Variants of a minibinder against a Saccharopolyspora N-acetyltransferase

The target was a RimJ/RimL family protein N-acetyltransferase from Saccharopolyspora.

Target sequence: MRVRTAVQDDEPELARIVHTAWSPESSVFPRPPLDAPAFTEPVRPEDVLVAVENAHPLGFAKLVPSSLAQPKVGSVTAHVQLIYGCSVAPEHQGRGVGTALLHAIRQESVARGARRITLKVLGSNPRAQALYQRHGYRVEGTLRGELFLQGDYVDDVLMALDLDSGA

Starting binder sequence: MNVGLTEEDKKFVKYIARRAVELYKKGASDEEFEKLFEELRDYHLENNSFRLLYFREYLNTLIYFARKGKKEHVKMIYDEVENI

Computed backbone of the complex, before any changes:
Amino acid sequence: MRVRTAVQDDEPELARIVHTAWSPESSVFPRPPLDAPAFTEPVRPEDVLVAVENAHPLGFAKLVPSSLAQPKVGSVTAHVQLIYGCSVAPEHQGRGVGTALLHAIRQESVARGARRITLKVLGSNPRAQALYQRHGYRVEGTLRGELFLQGDYVDDVLMALDLDSGA
Amino acid sequence: MNVGLTEEDKKFVKYIARRAVELYKKGASDEEFEKLFEELRDYHLENNSFRLLYFREYLNTLIYFARKGKKEHVKMIYDEVENI
Repeated sequence: MRVRTAVQDDEPELARIVHTAWSPESSVFPRPPLDAPAFTEPVRPEDVLVAVENAHPLGFAKLVPSSLAQPKVGSVTAHVQLIYGCSVAPEHQGRGVGTALLHAIRQESVARGARRITLKVLGSNPRAQALYQRHGYRVEGTLRGELFLQGDYVDDVLMALDLDSGA
Repeated sequence: MNVGLTEEDKKFVKYIARRAVELYKKGASDEEFEKLFEELRDYHLENNSFRLLYFREYLNTLIYFARKGKKEHVKMIYDEVENI
């Protein structure tokens, strides 16, 4: 298993992974159809890290500059990377794919000159929170009841990893 | 559904969804769809809302399906957006 940057030809398998890995506990939106695009602006293939085995995608993560979310303050957040989605194919869960992706995310963030990696995770998704915590991410805040999804108020949990001055 | 958008952003998001359906219904040109993608991009760049990033991707998917003539996908996403 290795991690590489995505290419356009990965799109059908990444779309399949998003469709099959979707759950109501992990997503704000309904399940996307199998033919939904995996790459839409502002996200490009080079923003996507893909875990592969024998050239076959097992999972992926989107790693983007924080300025993608808040463009007008981009100059003051240039040191921050955002994990903007992470999915592992259900048939490949429990095989260390998430761990491999998080290791590659850290290495790529350091290579990009980042000092911090941030993400948001739904309060309804404790499995993802535990994975990030095992990799040194810490909860920095909880926006309680921030979202109203499928008839319930859901927390928006803010997590971050400090990269210790580019180490 | 409350997804943490301001009332102004909700109006804009719904406007884009309605435009996508209009372009779908009239069999609009690729250029007309590209201009809609650009309108959505320009709004996000000017309105600096973190939560708009999620909706920008979701609406880009709606516009993509509208351009491809995928009626059921268009209806599904449009209905979701109208209920925010």

All structures and changes in binding described here were computational predictions, not laboratory measurements.

In round 1, the swap R56M was made in the starting binder, the first template, and left its rank about the same. R56, in helix 3 of the binder, had formed a salt bridge with target E41 and rested against target P42. Methionine, which is long but uncharged, only grazed those residues. The salt bridge therefore appeared dispensable in this setting. The swap was not kept.

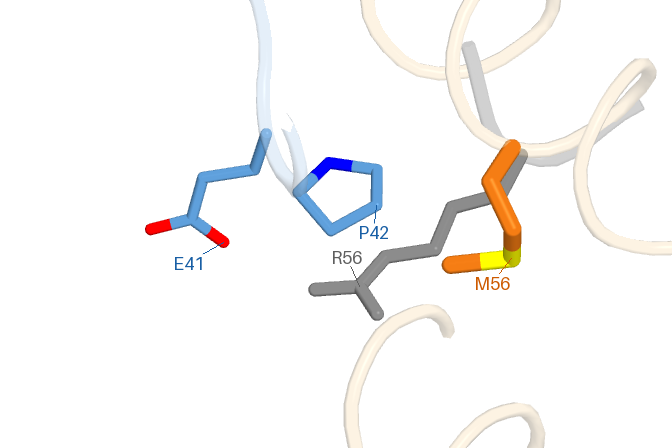
R56M beside target E41 and P42, with the old side chain in gray, the new one in orange and target residues in blue. Dashes in these pictures mark polar contacts in a single prediction; the description keeps to bonds found in a majority of the models.

Round 2 tested V3T, which produced a large predicted loss. V3, in the binder's N-terminal loop, had lightly brushed target L147, whereas threonine made no lasting contact. The salt bridge from binder R56 to target E41 also disappeared. Threonine replaces a methyl group of valine with a hydroxyl, which may suit a leucine neighbor poorly, but so faint a contact did not explain the size of the loss. V3 was retained.

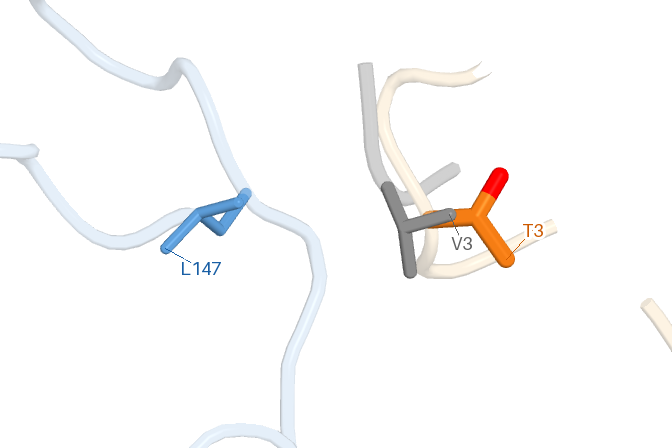
V3T beside target L147.

With L53M in round 3, the modelled interaction was essentially unchanged. L53 in helix 3 had nestled against target P42, L68, A69 and Y84, with its backbone hydrogen-bonded to Y84. Methionine reproduced all of this, and the backbone of binder Y54 gained a hydrogen bond to target Y84. This largely nonpolar patch seemed to accept either hydrophobic side chain. The template kept its leucine.

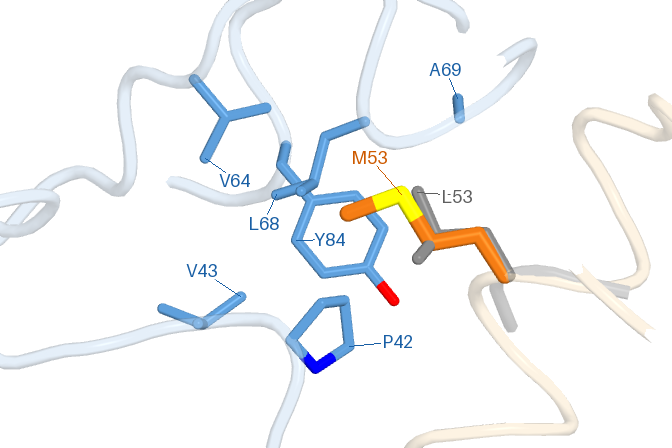
L53M among target P42, L68, A69 and Y84.

Round 4 introduced H44Y, and the variant ranked level with the template. H44 in helix 2 had touched target A69 and hydrogen-bonded to its backbone. The longer tyrosine bonded to the backbones of target L68 and A69 and leaned on target P71. Elsewhere, some contacts formed, such as binder M1 with target F29, while others lapsed, such as binder L53 with target P42. These changes may have offset one another, and the swap was set aside.

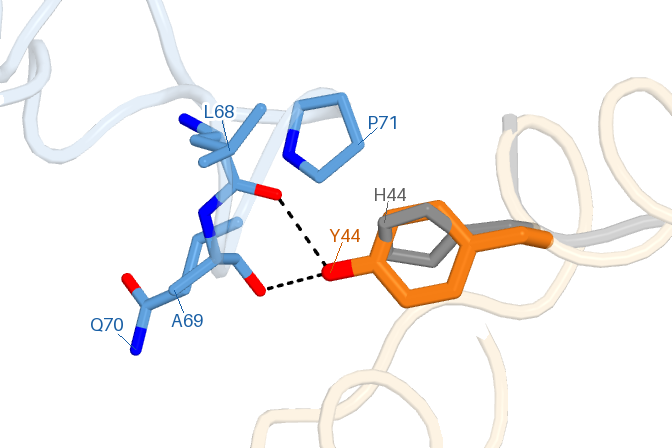
H44Y beside target L68, A69, Q70 and P71.

In round 5, N48G outperformed the template in silico. N48, in the loop between helices 2 and 3, had lain against target Q70 and K72 and hydrogen-bonded to the K72 backbone. Glycine only skimmed target A69, Q70 and P71, but its binder neighbor S49 gained a main-chain hydrogen bond with the backbone of A69. Binder E46 exchanged its backbone bond to target K72 for a packing contact, and the backbone of binder Y54 bonded to target Y84, although binder F50 lost touch with target A69. Glycine allows backbone angles that other residues disfavor, so it may have let the loop settle more comfortably against the target. The N48G variant became the template.

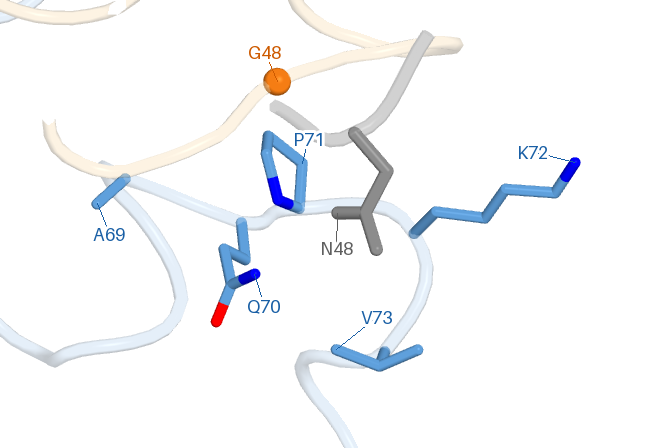
N48G beside target A69, Q70, P71 and K72.

R56N, tested in round 6, ranked far lower than this new template. The short, neutral asparagine gave up the arginine's salt bridge with target E41 and scarcely reached E41 or P42. Binder R41 formed its own salt bridge to target E41, but binder N2 lost its hydrogen bonds to target E146 and F148, and binder H44 lost its bond to target A69. Since methionine had been tolerated, albeit on the earlier template, side-chain length or asparagine's poor fit in helices seemed a likelier cause than charge alone. The swap was discarded.

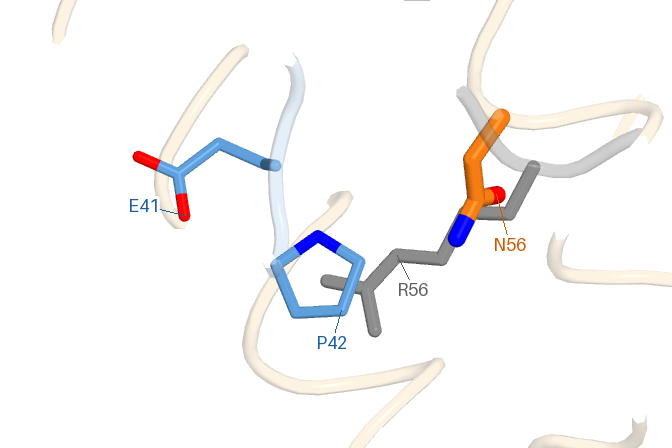
R56N beside target E41 and P42.

Round 7 examined M1F and gave neither a predicted gain nor a loss. At the binder's N-terminus, M1 had made only glancing contact with target F148, while the phenylalanine lay against target F29. Binder E57 lost a hydrogen bond to target T40. An aromatic contact from a chain end, which is often mobile, apparently brought no net benefit, and M1 stayed.

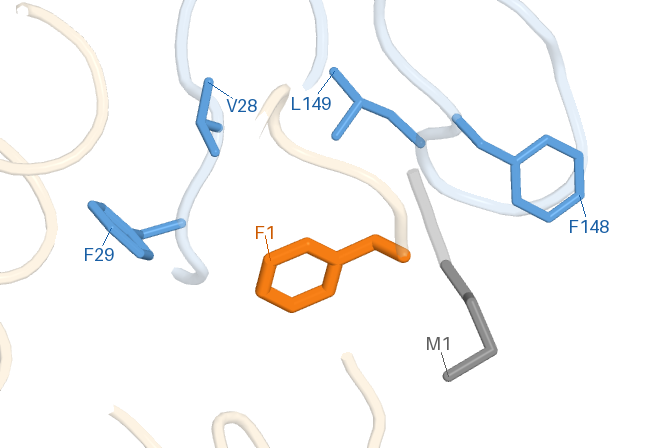
M1F among target V28, F29, F148 and L149.

In round 8, R56G weakened the modelled interaction. With no side chain, position 56 lost both the salt bridge to target E41 and the contact with target P42. The hydrogen bond from binder H44 also moved from the backbone of target A69 to that of L68. Glycine tends to destabilize helices, so the flexibility that may have helped in the loop could have been a liability in helix 3. The template was unchanged.

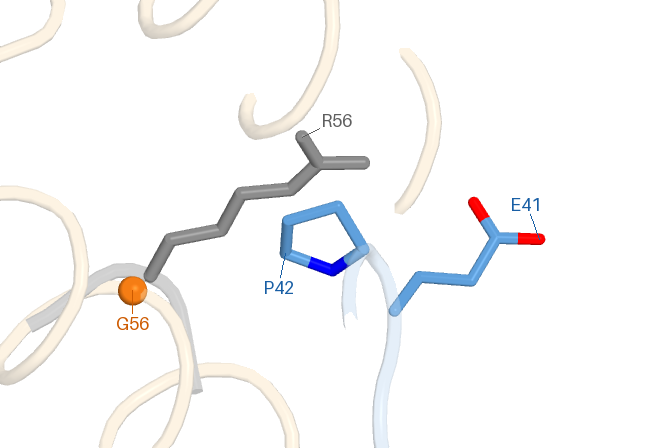
R56G beside target E41 and P42.

Round 9 applied H44Y to the template carrying N48G, and the rank again held steady. Here histidine had contacted target A69 and P71 and bonded to the A69 backbone. Tyrosine stayed against P71 but bonded to the backbone of target L68. Binder F50 gained packing and a backbone hydrogen bond with target A69, while the losses included binder L45 with target P71 and binder M76 with target P33. On both templates, either hydrogen-bonding ring seemed adequate. Histidine was retained.

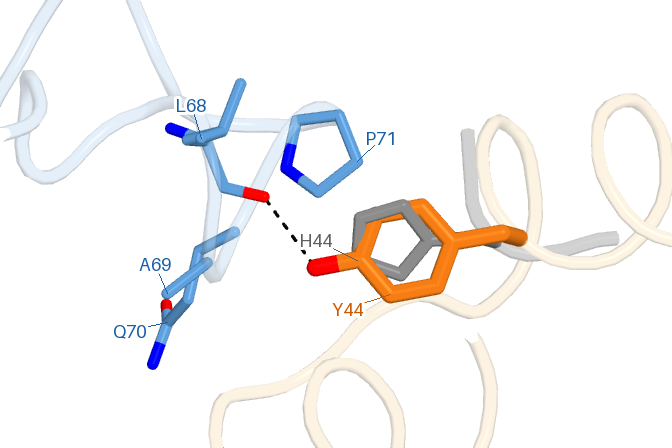
H44Y beside target L68, A69, Q70 and P71.

The swap in round 10, R56D, underperformed in silico. Aspartate kept neither of the arginine's contacts, with target E41 or P42, and the links from binder E57 to target T40 and from binder M76 to target P33 also lapsed. A negative charge near E41 was probably unwelcome. More generally, aspartate, asparagine and glycine are all shorter and less suited to helices than arginine or methionine, a pattern that fitted each result at this position. It did not explain why asparagine fared worst. R56 remained.

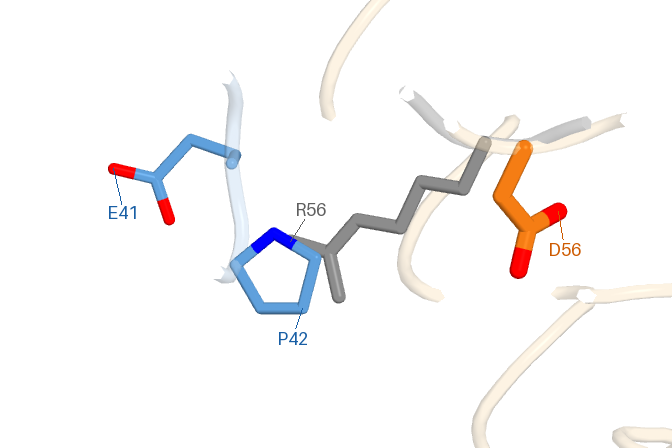
R56D beside target E41 and P42.

Round 11 tested F65I, and the modelled interaction became much weaker. The ring of F65 in helix 3 had spread across P33, D35 and A36 in a target loop, whereas isoleucine reached only P33. Binder M76 also lost its contact with P33, and new contacts from binder Y58 to target P30 and binder K70 to target D35 did not compensate. Hydrophobicity alone thus seemed insufficient, perhaps because a smaller, branched side chain could not cover the loop as a flat ring did. The swap was dropped.

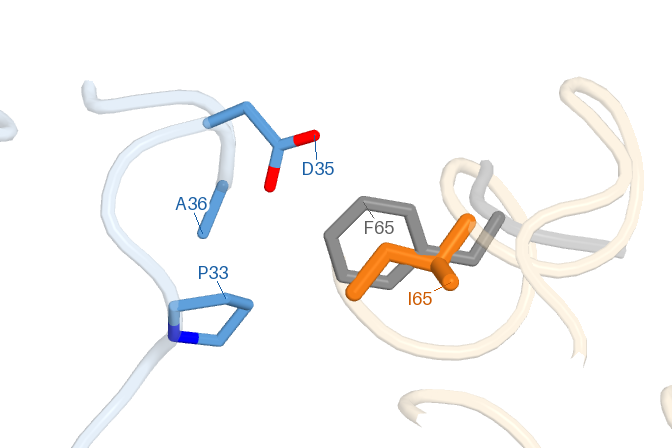
F65I beside target P33, D35 and A36.

In round 12, L53R brought a large predicted loss. Arginine still touched target A69 and Y84, but it lost the leucine's contact with target P42 and the backbone hydrogen bond to Y84. It also placed a positive charge close to target K120. A new salt bridge between binder R51 and target E146 came alongside the loss of the bond from binder N2 to E146. As methionine had been accepted earlier, the likely problem was a charge in a nonpolar patch, compounded by repulsion from the lysine. L53 was kept.

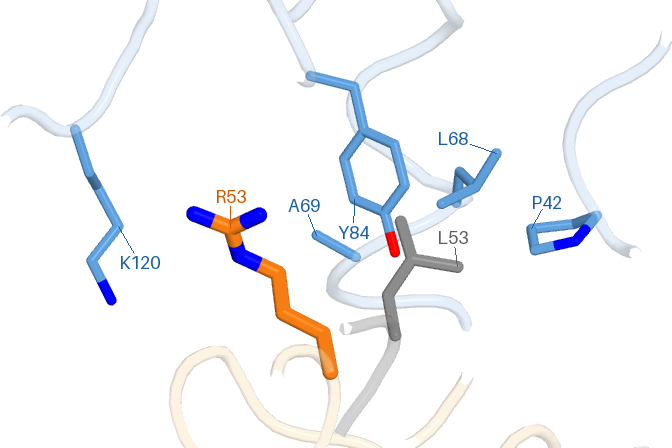
L53R among target P42, L68, A69, Y84 and K120.

E80F, the swap in round 13, ranked higher than the template. E80 in helix 4 had contacted target P30 alone, while phenylalanine engaged both F29 and P30. Aromatic rings sit well against proline and other aromatic rings, so this surface plausibly suited phenylalanine better than a carboxylate. In helix 3, binder Y54 gained a hydrogen bond to the backbone of target Y84, and binder E57 and T61 gained contacts with target V43 and P37, respectively. E80F joined N48G in the template.

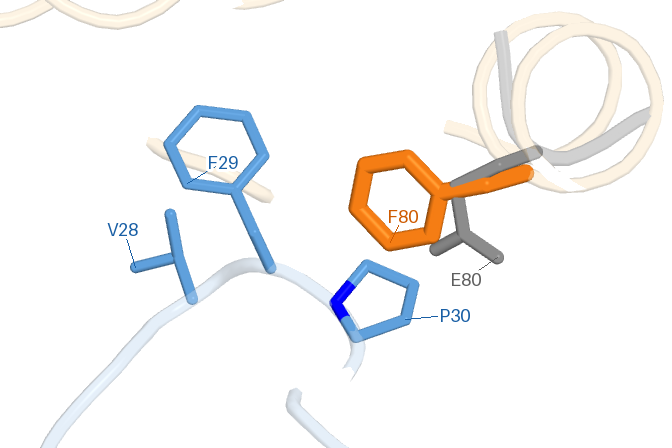
E80F beside target V28, F29 and P30.

Round 14 introduced N60M, with no appreciable change in rank. N60 in helix 3 had rested on target T40 and hydrogen-bonded to the backbone of target E41. Methionine preserved the T40 contact but not the bond. Binder E57 also lost its contacts with target T40 and V43, and binder Y54 its bond to the backbone of target Y84. These interactions appeared not to be essential here, but the swap offered no advantage and was not carried forward.

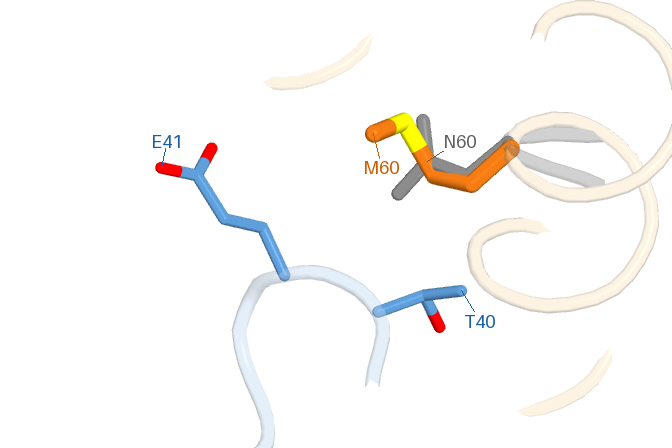
N60M beside target T40 and E41.

In round 15, F50E performed on a par with the template in silico. F50 in helix 3 had lain against L82 and K120 in the target's strands, and glutamate contacted the same residues. Binder E57 again parted from target T40 and V43. The methylene groups of glutamate may have supplied enough packing, with the nearby lysine making its charge tolerable, although no salt bridge was seen. The template retained F50.

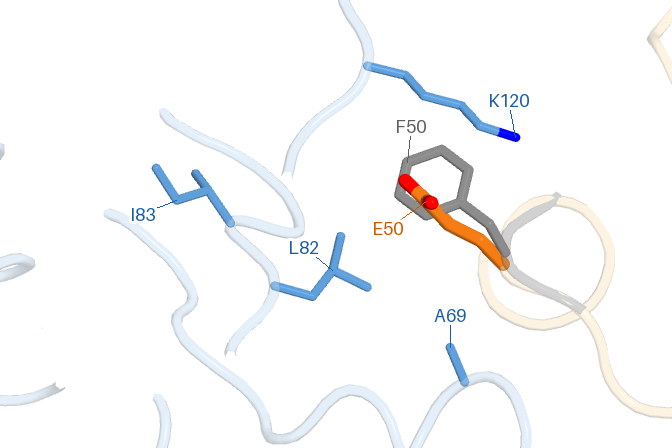
F50E among target A69, L82, I83 and K120.

Round 16 tested E46D, which left predicted binding about the same. E46 in helix 2 had lain alongside target K72 and formed a salt bridge with it. Aspartate, shorter by a methylene group, hardly reached the lysine, and binder Y54 lost its bond to the backbone of target Y84. Salt bridges open to water often contribute little, which may have been the case here. The swap was not adopted.

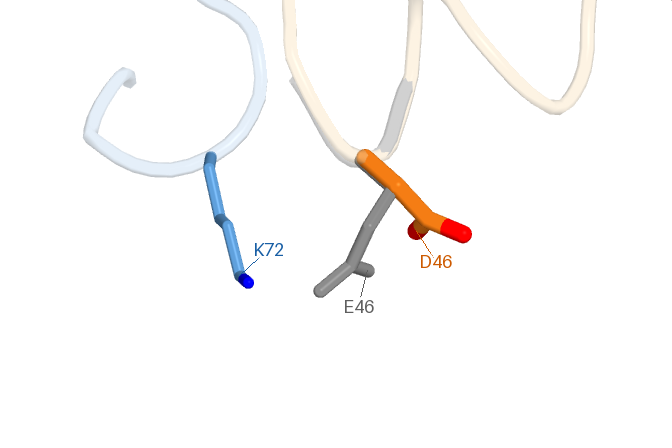
E46D beside target K72.

In round 17, Y54Q gave a predicted gain. Y54 in helix 3 had contacted target F29 and Y84, with hydrogen bonds from its own backbone to Y84 and from its side chain to the Y84 backbone. Glutamine kept all but the latter bond. Binder F50 and R51 gained contacts with target Y84 and V28, respectively, while binder H44 and N60 ceased to press against target A69 and T40. A slimmer, more flexible side chain may have let its neighbors approach the target, though the contacts did not clearly explain the gain. Y54Q was carried forward.

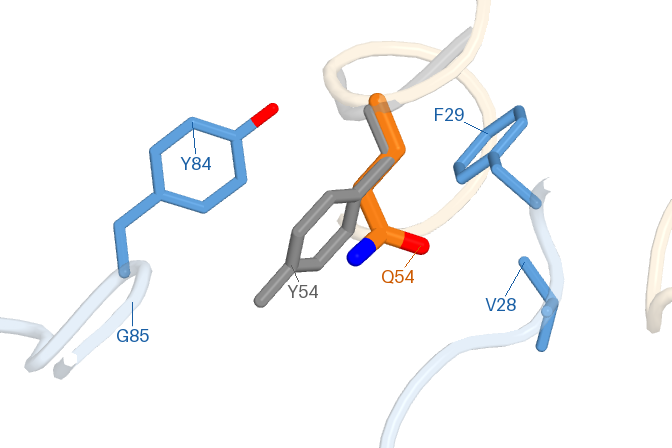
Y54Q among target V28, F29, Y84 and G85.

The best design of the series combined N48G, Y54Q and E80F. It ranked far higher than the starting binder, and its interface was predicted with confidence.

Final binder sequence: MNVGLTEEDKKFVKYIARRAVELYKKGASDEEFEKLFEELRDYHLENGSFRLLQFREYLNTLIYFARKGKKEHVKMIYDFVENI

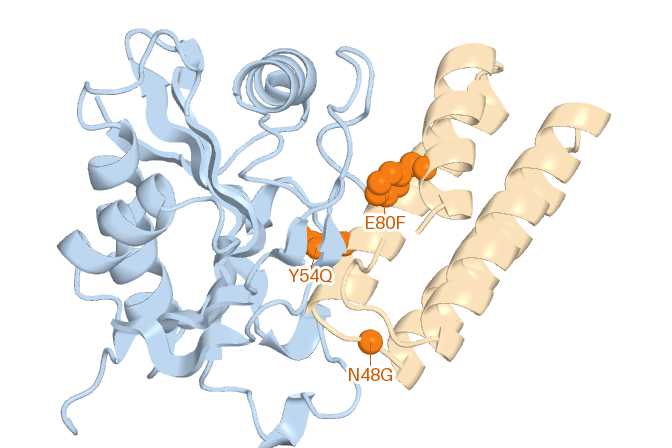
The whole final complex, with the target in pale blue, the binder in pale orange and the side chains that differ from the start as orange spheres.

Overall, the predictions favored a binder whose helix 3 carried most of the interface, with side chains matched to the target's nonpolar patches. Binder position 53 suited leucine or methionine against target P42, A69 and Y84. Phenylalanine was preferred to isoleucine at position 65, over target P33, D35 and A36, and to glutamate at position 80 in helix 4, against target F29 and P30. Larger was not always better: glutamine outranked tyrosine at position 54, and glycine outranked asparagine at position 48, next to the backbone pairing of binder S49 with target A69. Position 56 appeared to need a long, helix-compatible residue more than a salt bridge, which was absent from the final model. Binder N2 against target E146 and F148, binder E57 against target K62 and Y84, and binder K70 and H73 against target D35 supplied polar contacts, but were never varied.

Binder positions 1, 44, 46, 50 and 60 tolerated the alternatives tried without benefiting from them. The predictions argued against arginine at position 53 near target K120, short residues that form helices poorly at position 56, a smaller branched side chain in place of the ring at position 65, and polar threonine in place of valine at position 3.